Engineer: How does an antibody grip a site made largely of loops, where small nonpolar side chains lie beside exposed backbone? The target is a peptidase C39-like domain-containing protein from Erysipelotrichales, possibly just one domain of it.

Target sequence: MARVLNSYLFPGTSIPSADEPGYHVQTLSPDDHTQDASDTFSRRCVQNIDDGYPVFAAVDLNALYPALAHANHMVIVIGYEKNKDQITSYYIIDPYPPVQDEVHRGLKQFTAQELVRAILVNEEPAYIW

Starting antibody Fv: VH: QVQLKQSDAELVKPGASVKISCKASGYEFTIFLMHWVKQKPEQGLDWIGYIDPNMGEAKYNEKFKDKVTLTADKSSSTASMHLNSLTSEDSAVYFCKREDPYTEYWGQGTTLTVSS VL: DILMTQSHKFMSTSVGDRVSITCKASQDILNTVAWYQQKPGRSPKVLIYSATNRYTGVPDRFTGSGSGTDFTLTISNVQSEDLTDYFCQQQSSYPHTFGVGTKLELK

Folding the sequences together gives this model.
């Protein structure tokens, strides 16, 4: 994903290092300390969203939508809510038609715990920031 | 139009095994979990388990795990429930069901009668 | 396992009345309750999800309420076709357990 995004947005650019401009890939392990992963994801979401850029998260589809089968799924993080400097929830766009409704279309809100857990339990945990 | 069509009623002897099928149409079969529910006459509903038709993994209610095996066949869009070692306590109507954020879809039910 | 208790197996009402069917969970399940209607010989039909939200196509006379452990399905302006069975189900944890049901009968 990041390679494709950067190739369209920044022709000739691959995956940059953490201190370079462009989109970055963060891979995770199910064994990662959940709070550390949540804190890092939170900080990167704030940075990106405040700068006008989304974060792309790979999630387990079943973890967000318990009625659906397990699958490697992608959502677009576009916003957040805070309470006392801690993110309490994320706003995401899910382009997947089976989870869209007529009123909100693909816009969803998940608690910070729900979204981070969904990333960590995915078969290939990662996000693009 | 989503439909779940279950196999016909079964009359079987104690100790036998049976397979009840649920053929899905009108949607992509591998997207949604398929749940199974047991209903004895004039009694409540028991959740049996689900099959994940994408990964092929099942989750069972502990009370049914030694009785039931759930499978899914992607090529025929069919979920199946195999019941073994049948007794009169297995006589019931069995439903498949699929959920989504907007509603649920239920099969018409398959009546299983275990008679000696 | 979470026990879902419907304290009344039978309830009597009249067409046009308002009736409330209750369901109690053995532990806090937040709002993770669904309500079902089932007519004789038919498959269950989902009415309410997440304790309060009507599924598409469910008439306005069906209202879900409650949170935590105590949940209620209220039917206003009861119609003759509403005189059937109603079940609650918790969806908080597996196994997803059902109440034993409440049969709504003509007074």
């Amino acid at each position: 994903m990041a390679r494709v995004l950067n190739s369209y947005l920044f022709p000739g650019t691959s995956i940059p290092s953490a201190d370079e401009p462009g989109y970055h890939v963060q891979t995770l392990s199910p064994d990662d300390h959940t709070q550390d992963a949540s804190d890092t994801f939170s900080r990167r979401c704030v940075q990106n969203i405040d700068d006008g850029y989304p974060v792309f998260a790979a999630v387990d589809l079943n973890a967000l939508y318990p009625a659906l089968a397990h699958a490697n799924h992608m959502v677009i993080v576009i916003g957040y809510e805070k309470n006392k400097d801690q993110i309490t929830s994320y706003y995401i766009i899910d382009p997947y038609p089976p989870v869209q409704d007529e009123v909100h279309r693909g816009l969803k809100q998940f608690t910070a715990q729900e979204l981070v857990r969904a990333i960590l339990v995915n078969e290939e945990p990662a996000y693009i920031w | 139009q989503v439909q779940l069509k279950q196999s016909d009623a079964e009359l079987v002897k104690p100790g036998a095994s049976v397979k009840i099928s649920c053929k899905a149409s009108g949607y992509e079969f591998t997207i949604f979990l398929m749940h199974w529910v047991k209903q004895k006459p004039e009694q409540g509903l028991d959740w049996i388990g689900y099959i994940d038709p994408n990964m092929g993994e099942a989750k069972y209610n502990e009370k049914f795990k030694d009785k039931v095996t759930l499978t899914a066949d992607k090529s025929s869009s069919t979920a199946s429930m195999h019941l073994n070692s049948l007794t009169s306590e297995d006589s019931a109507v069995y439903f498949c069901k699929r959920e989504d954020p907007y509603t649920e879809y239920w099969g018409q039910g398959t009546t299983l009668t275990v008679s000696s | 396992d979470i026990l879902m208790t419907q304290s009344h197996k039978f309830m009597s009402t009249s067409v046009g009345d308002r009736v409330s069917i209750t369901c109690k969970a053995s532990q806090d399940i937040l709002n993770t309750v669904a309500w079902y209607q089932q007519k004789p010989g038919r498959s269950p039909k989902v009415l309410i999800y997440s304790a309060t939200n009507r599924y598409t196509g469910v008439p306005d006379r069906f209202t879900g309420s409650g949170s935590g452990t105590d949940f209620t399905l209220t039917i206003s302006n009861v119609q003759s076709e509403d005189l059937t069975d109603y079940f609650c189900q918790q969806q908080s944890s597996y196994p997803h357990t059902f109440g034993v049901g409440t049969k709504l009968e003509l007074k």

Analyst: Such a surface offers both hydrogen bonds and nonpolar packing. All structures and binding effects here are computed, with no experimental test. Numbering runs sequentially along each chain.

Initially, heavy-chain Ile31 and Leu33 form backbone-to-backbone hydrogen bonds with target Ala69 and Ala67, respectively, while heavy-chain Phe32 rests against target Leu68. Heavy-chain Asp52, Asn54 and Met55 gather around target His70, and heavy-chain Tyr102 meets target Gln100 and Asp101.

Engineer: What happens with heavy-chain Phe32 to Met and Leu33 to Gln in CDR-H1, plus Tyr50 to Gly and Asn54 to Gly in CDR-H2?

Analyst: Computed binding goes down, and the mutant has no reliable placement. Gln puts a polar group where Leu covers target Ala67 through Ala69, and Gly lacks the Asn side chain that bonds to the target His70 backbone. Either could matter, but the four mutations cannot be separated.

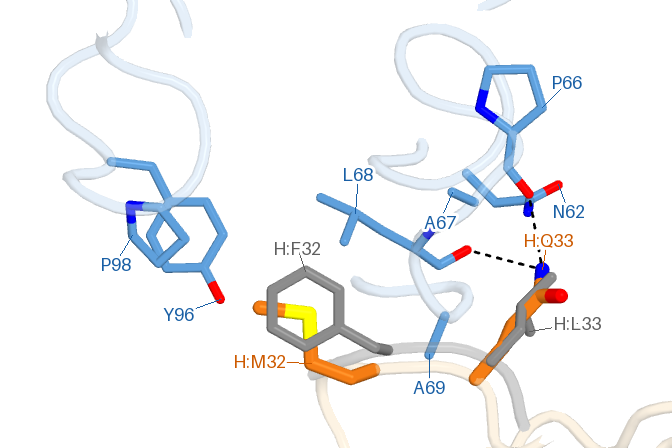
Heavy-chain Leu33 to Gln and Phe32 to Met near target Ala67, Leu68 and Ala69, with old side chains gray, new ones orange and target residues blue. In every panel, a dashed line is a polar contact in that particular model; some don't hold up in repeat predictions, and the text doesn't count them.

Engineer: And heavy-chain Ile31 to Trp with Tyr50 to His?

Analyst: The predicted effect is negative, leaving the binding geometry uncertain. Ile31 lies against target Tyr96, where Trp may be too bulky. Tyr50 only grazes target His70, though its replacement could also contribute.

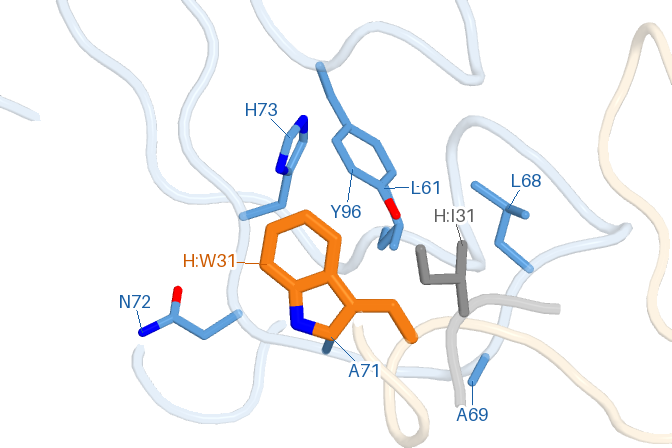
Heavy-chain Ile31 to Trp near target Leu68, Ala69 and Tyr96.

Engineer: What about heavy-chain Thr30 to Lys, in CDR-H1?

Analyst: Computed binding falls, with no dependable pose. Thr30 hardly reaches target Ala69, so the contacts do not explain why a longer, charged side chain fares worse.

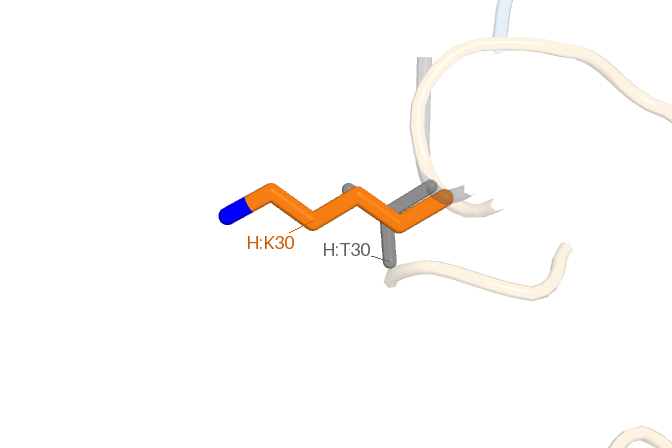
Heavy-chain Thr30 to Lys, with no target residue close enough to draw.

Engineer: How does heavy-chain Glu99 to Gln, in CDR-H3, fare?

Analyst: Its predicted effect is negative, and its placement is unresolved. Glu99 just brushes target Ala67. Gln is similar in size but neutral, so the charge may matter, perhaps within the antibody itself.

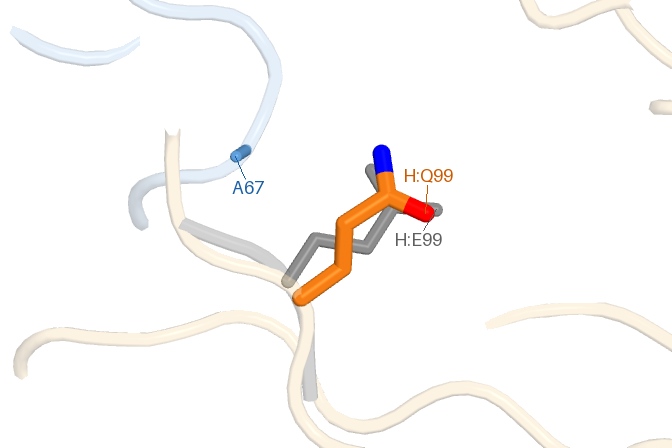
Heavy-chain Glu99 to Gln beside target Ala67.

Engineer: What does heavy-chain Ile31 to Val do?

Analyst: Computed binding goes up, and this mutant becomes the baseline. Val keeps the backbone bond to target Ala69 and the contact with Tyr96, and also meets target Leu68 and Pro98. Being one carbon smaller may let the loop settle closer.

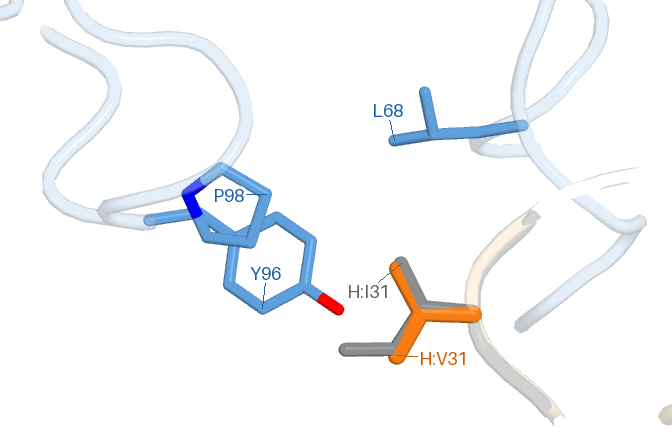
Heavy-chain Ile31 to Val among target Leu68, Tyr96 and Pro98.

Engineer: Now heavy-chain Phe32 to Trp with Leu33 to Thr?

Analyst: The predicted effect is strongly negative, and no trustworthy pose emerges. Trp may crowd target Leu68, while Thr offers less nonpolar surface than Leu to target Ala67 through Ala69. Neither mutation is isolated.

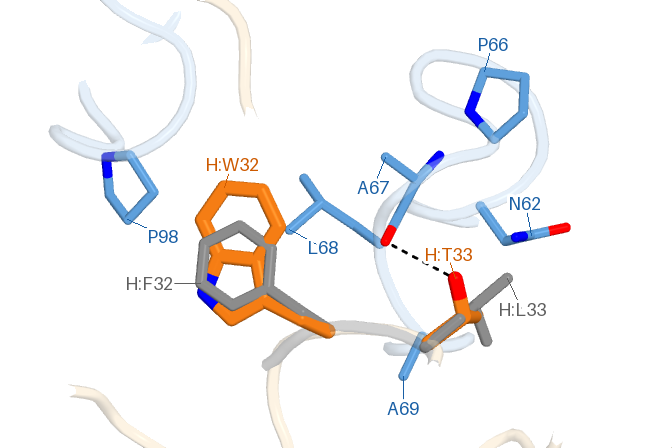
Heavy-chain Leu33 to Thr and Phe32 to Trp near target Ala67, Leu68 and Ala69.

Engineer: What about heavy-chain Val31 to Gln, Phe32 to Tyr, Leu33 to Phe and Asp52 to Gly?

Analyst: Computed binding drops sharply, without a credible placement. The mutations reshape the segment lying along target Ala67 through Ala69 and remove the Asp side chain that bonds to the target His70 backbone. Any of them could contribute.

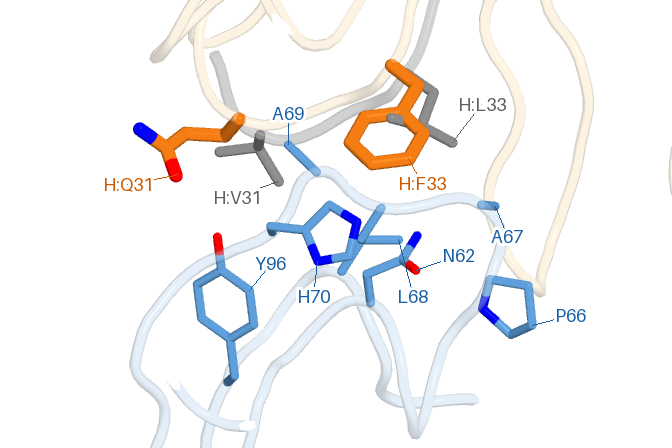
Heavy-chain Leu33 to Phe and Val31 to Gln, overlaid on the baseline pose, near target Ala67 through His70 and Tyr96.

Engineer: And heavy-chain Leu33 to Ile alone?

Analyst: Computed binding goes down. Ile keeps the backbone bond to target Ala67 and still touches Ala69, but loses packing against target Ala67 and Leu68. Since Ile branches nearer the backbone than Leu, shape seems to matter here as well as hydrophobicity.

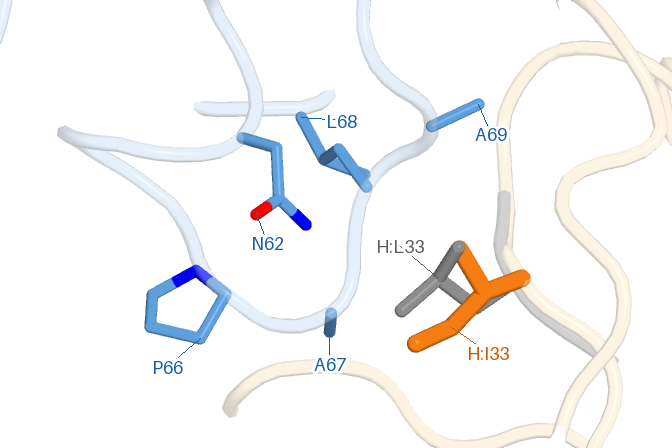
Heavy-chain Leu33 to Ile beside target Ala67, Leu68 and Ala69.

Engineer: How about heavy-chain Met55 to Ile in CDR-H2, with Tyr102 to Phe in CDR-H3?

Analyst: The predicted effect is positive, and both mutations enter the baseline. Ile55 rests on target His70, as Met does. Phe102 keeps the contacts with target Gln100 and Asp101 and adds Val99. The Tyr's initial hydrogen bond to the target Gln100 backbone is already absent from the preceding baseline, so shedding the hydroxyl may cost little. The gain cannot be assigned to either mutation alone.

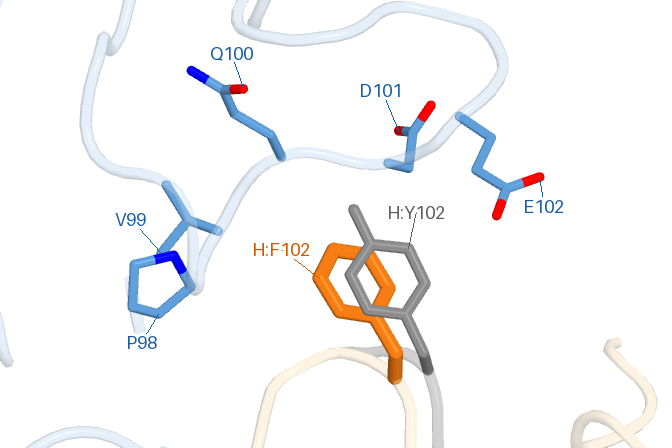
Heavy-chain Tyr102 to Phe beside target Val99, Gln100 and Asp101.

Engineer: What comes of heavy-chain Phe32 to Trp with Asp52 to Met?

Analyst: Computed binding goes down steeply, and the pose is undetermined. Met cannot reproduce the Asp side chain's bond to the target His70 backbone, and Trp may again be too large against target Leu68.

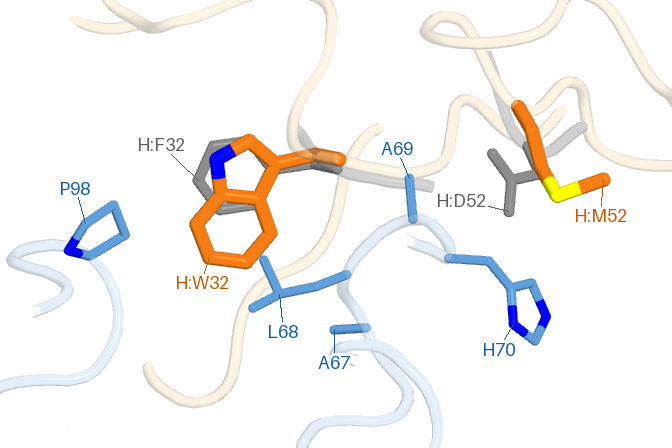
Heavy-chain Phe32 to Trp and Asp52 to Met near target Leu68, Ala69 and His70.

Engineer: And heavy-chain Phe102 to Leu, with light-chain Tyr94 to Asn in CDR-L3?

Analyst: The predicted effect is large and negative. Phe102 lies along target Val99 through Asp101 and Tyr94 skims target Pro66, but neither replacement holds a lasting contact. Heavy-chain Val31 also loses target Leu68 and Tyr96. The missing ring at heavy-chain 102 is a plausible cause, though the light-chain mutation may share responsibility.

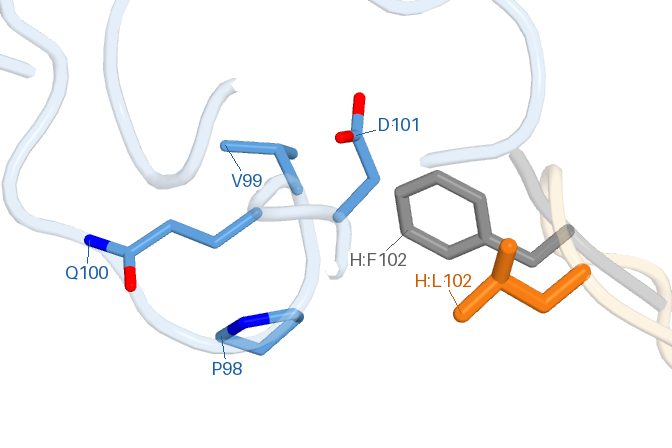
Heavy-chain Phe102 to Leu near target Val99, Gln100 and Asp101.

Engineer: What about heavy-chain Phe32 to Ile, Leu33 to Gln, Pro101 to Gly and Phe102 to His?

Analyst: Computed binding falls a long way, with no reliable arrangement of the complex. Nonpolar packing is altered at both target Ala67 through Ala69 and target Val99 through Asp101. Pro101 only lightly touches target Leu68, Pro98 and Val99, but Gly could loosen CDR-H3. The individual effects are unknown.

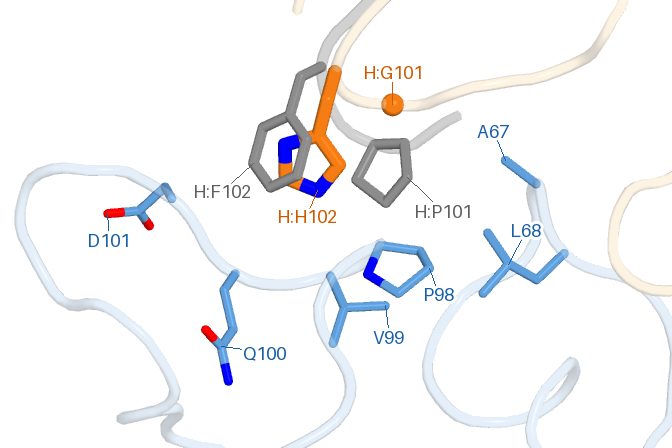
Heavy-chain Phe102 to His and Pro101 to Gly, overlaid on the baseline pose, near target Leu68 and Pro98 through Asp101.

Engineer: How do heavy-chain Phe32 to Tyr and Glu99 to Asp fare with light-chain Leu30 to Gly and Thr32 to Arg, in CDR-L1?

Analyst: Computed binding goes up, and all four join the baseline. Tyr32 keeps a ring against target Leu68. Asp99 retains the negative charge and sits against target Ala67, which Glu only brushes. Neither light-chain position contacts the target consistently, before or after, and heavy-chain Val31 loses its contact with target Leu68. A closer fit at Asp99 may help, but no mutation is isolated.

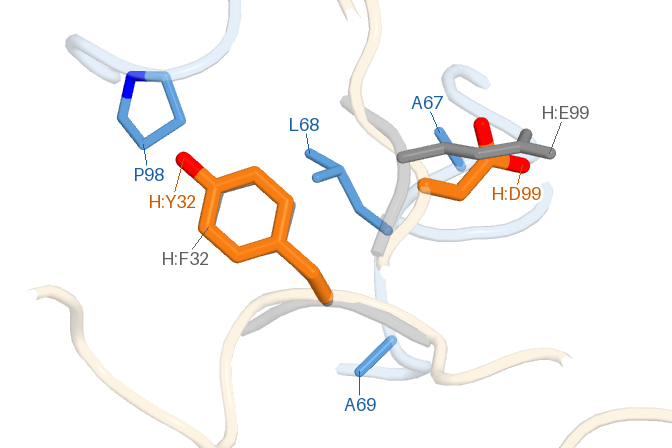
Heavy-chain Phe32 to Tyr and Glu99 to Asp near target Ala67 and Leu68.

Engineer: What does heavy-chain Glu104 to Ala, in CDR-H3, do?

Analyst: Its predicted effect is strongly negative. Neither side chain has a persistent target contact, so the interface offers no explanation. Glu may help hold the loop in shape.

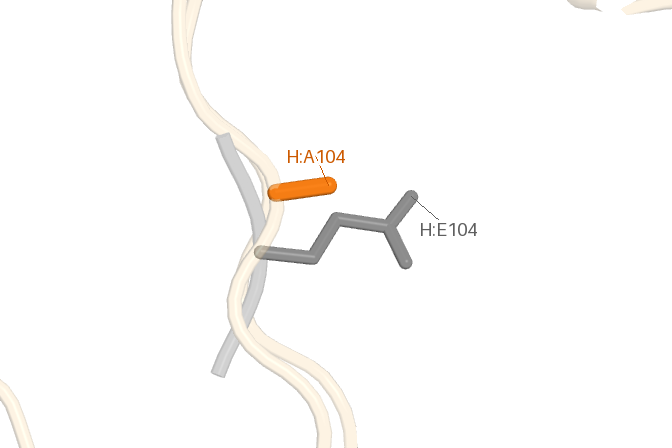
Heavy-chain Glu104 to Ala, with no target residue close enough to draw.

Engineer: And heavy-chain Tyr32 to Phe, Leu33 to Ile, Tyr50 to His and Phe102 to Val?

Analyst: Computed binding goes down markedly. Phe32 still meets target Leu68, and this time Ile33 keeps all of Leu's contacts, so its earlier packing loss depends on context. Neither residue at 50 engages the target. Val102, however, loses target Val99 through Asp101, which again suggests, without proving, that a ring matters there.

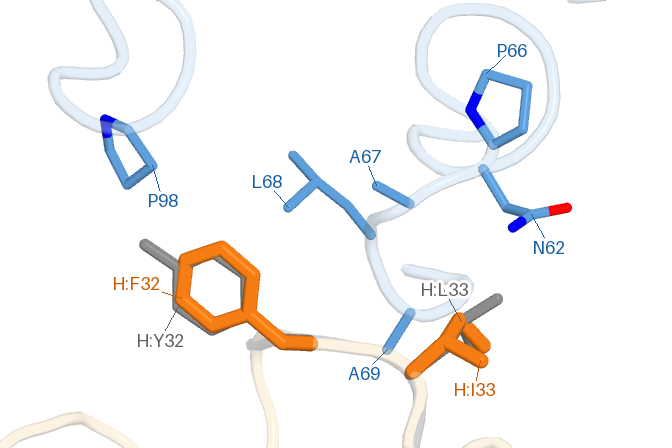
Heavy-chain Leu33 to Ile and Tyr32 to Phe near target Ala67, Leu68 and Ala69.

Engineer: Which design comes out best overall?

Analyst: The one with heavy-chain Val31, Tyr32, Ile55, Asp99 and Phe102, plus light-chain Gly30 and Arg32. Its predicted binding is far better than the start's, with moderate confidence in the modeled interface.

Final sequence: VH: QVQLKQSDAELVKPGASVKISCKASGYEFTVYLMHWVKQKPEQGLDWIGYIDPNIGEAKYNEKFKDKVTLTADKSSSTASMHLNSLTSEDSAVYFCKRDDPFTEYWGQGTTLTVSS VL: DILMTQSHKFMSTSVGDRVSITCKASQDIGNRVAWYQQKPGRSPKVLIYSATNRYTGVPDRFTGSGSGTDFTLTISNVQSEDLTDYFCQQQSSYPHTFGVGTKLELK

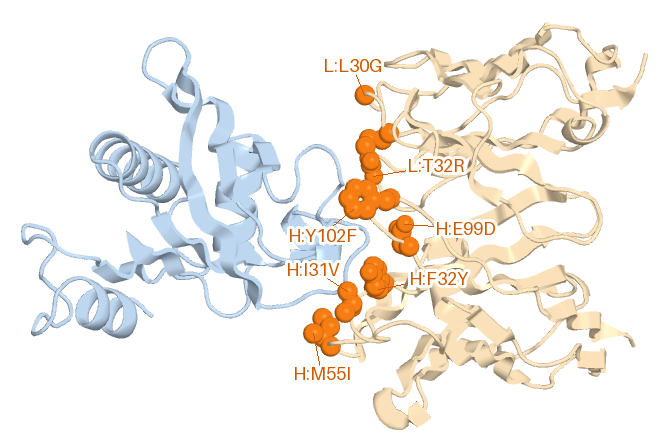
The whole final complex, with the target pale blue, the antibody pale orange and side chains that differ from the start as orange spheres.

Engineer: So what does this target want from a binder?

Analyst: The predictions favor a heavy-chain grip on target Ala67 through His70, with CDR-H1 pairing backbone to backbone. On the heavy chain, that means a small Val at 31, Tyr or Phe at 32 against target Leu68, and Leu at 33. Heavy-chain Asp52 and Asn54 supply hydrogen bonds to the target His70 backbone, with a nonpolar residue at 55 resting on that histidine. In CDR-H3, they favor an acidic residue at 99, Pro101 against target Leu68, and Phe102 along target Val99 through Asp101.

They disfavor Ile at heavy-chain 33, Lys at 30, Gln at 99 and Ala at 104, even though the last three replace residues with little or no target contact. On weaker evidence from combined mutations, they also argue against Trp at heavy-chain 31 or 32, polar residues at 33, removing Asp52, and trading the ring at 102 for an aliphatic side chain.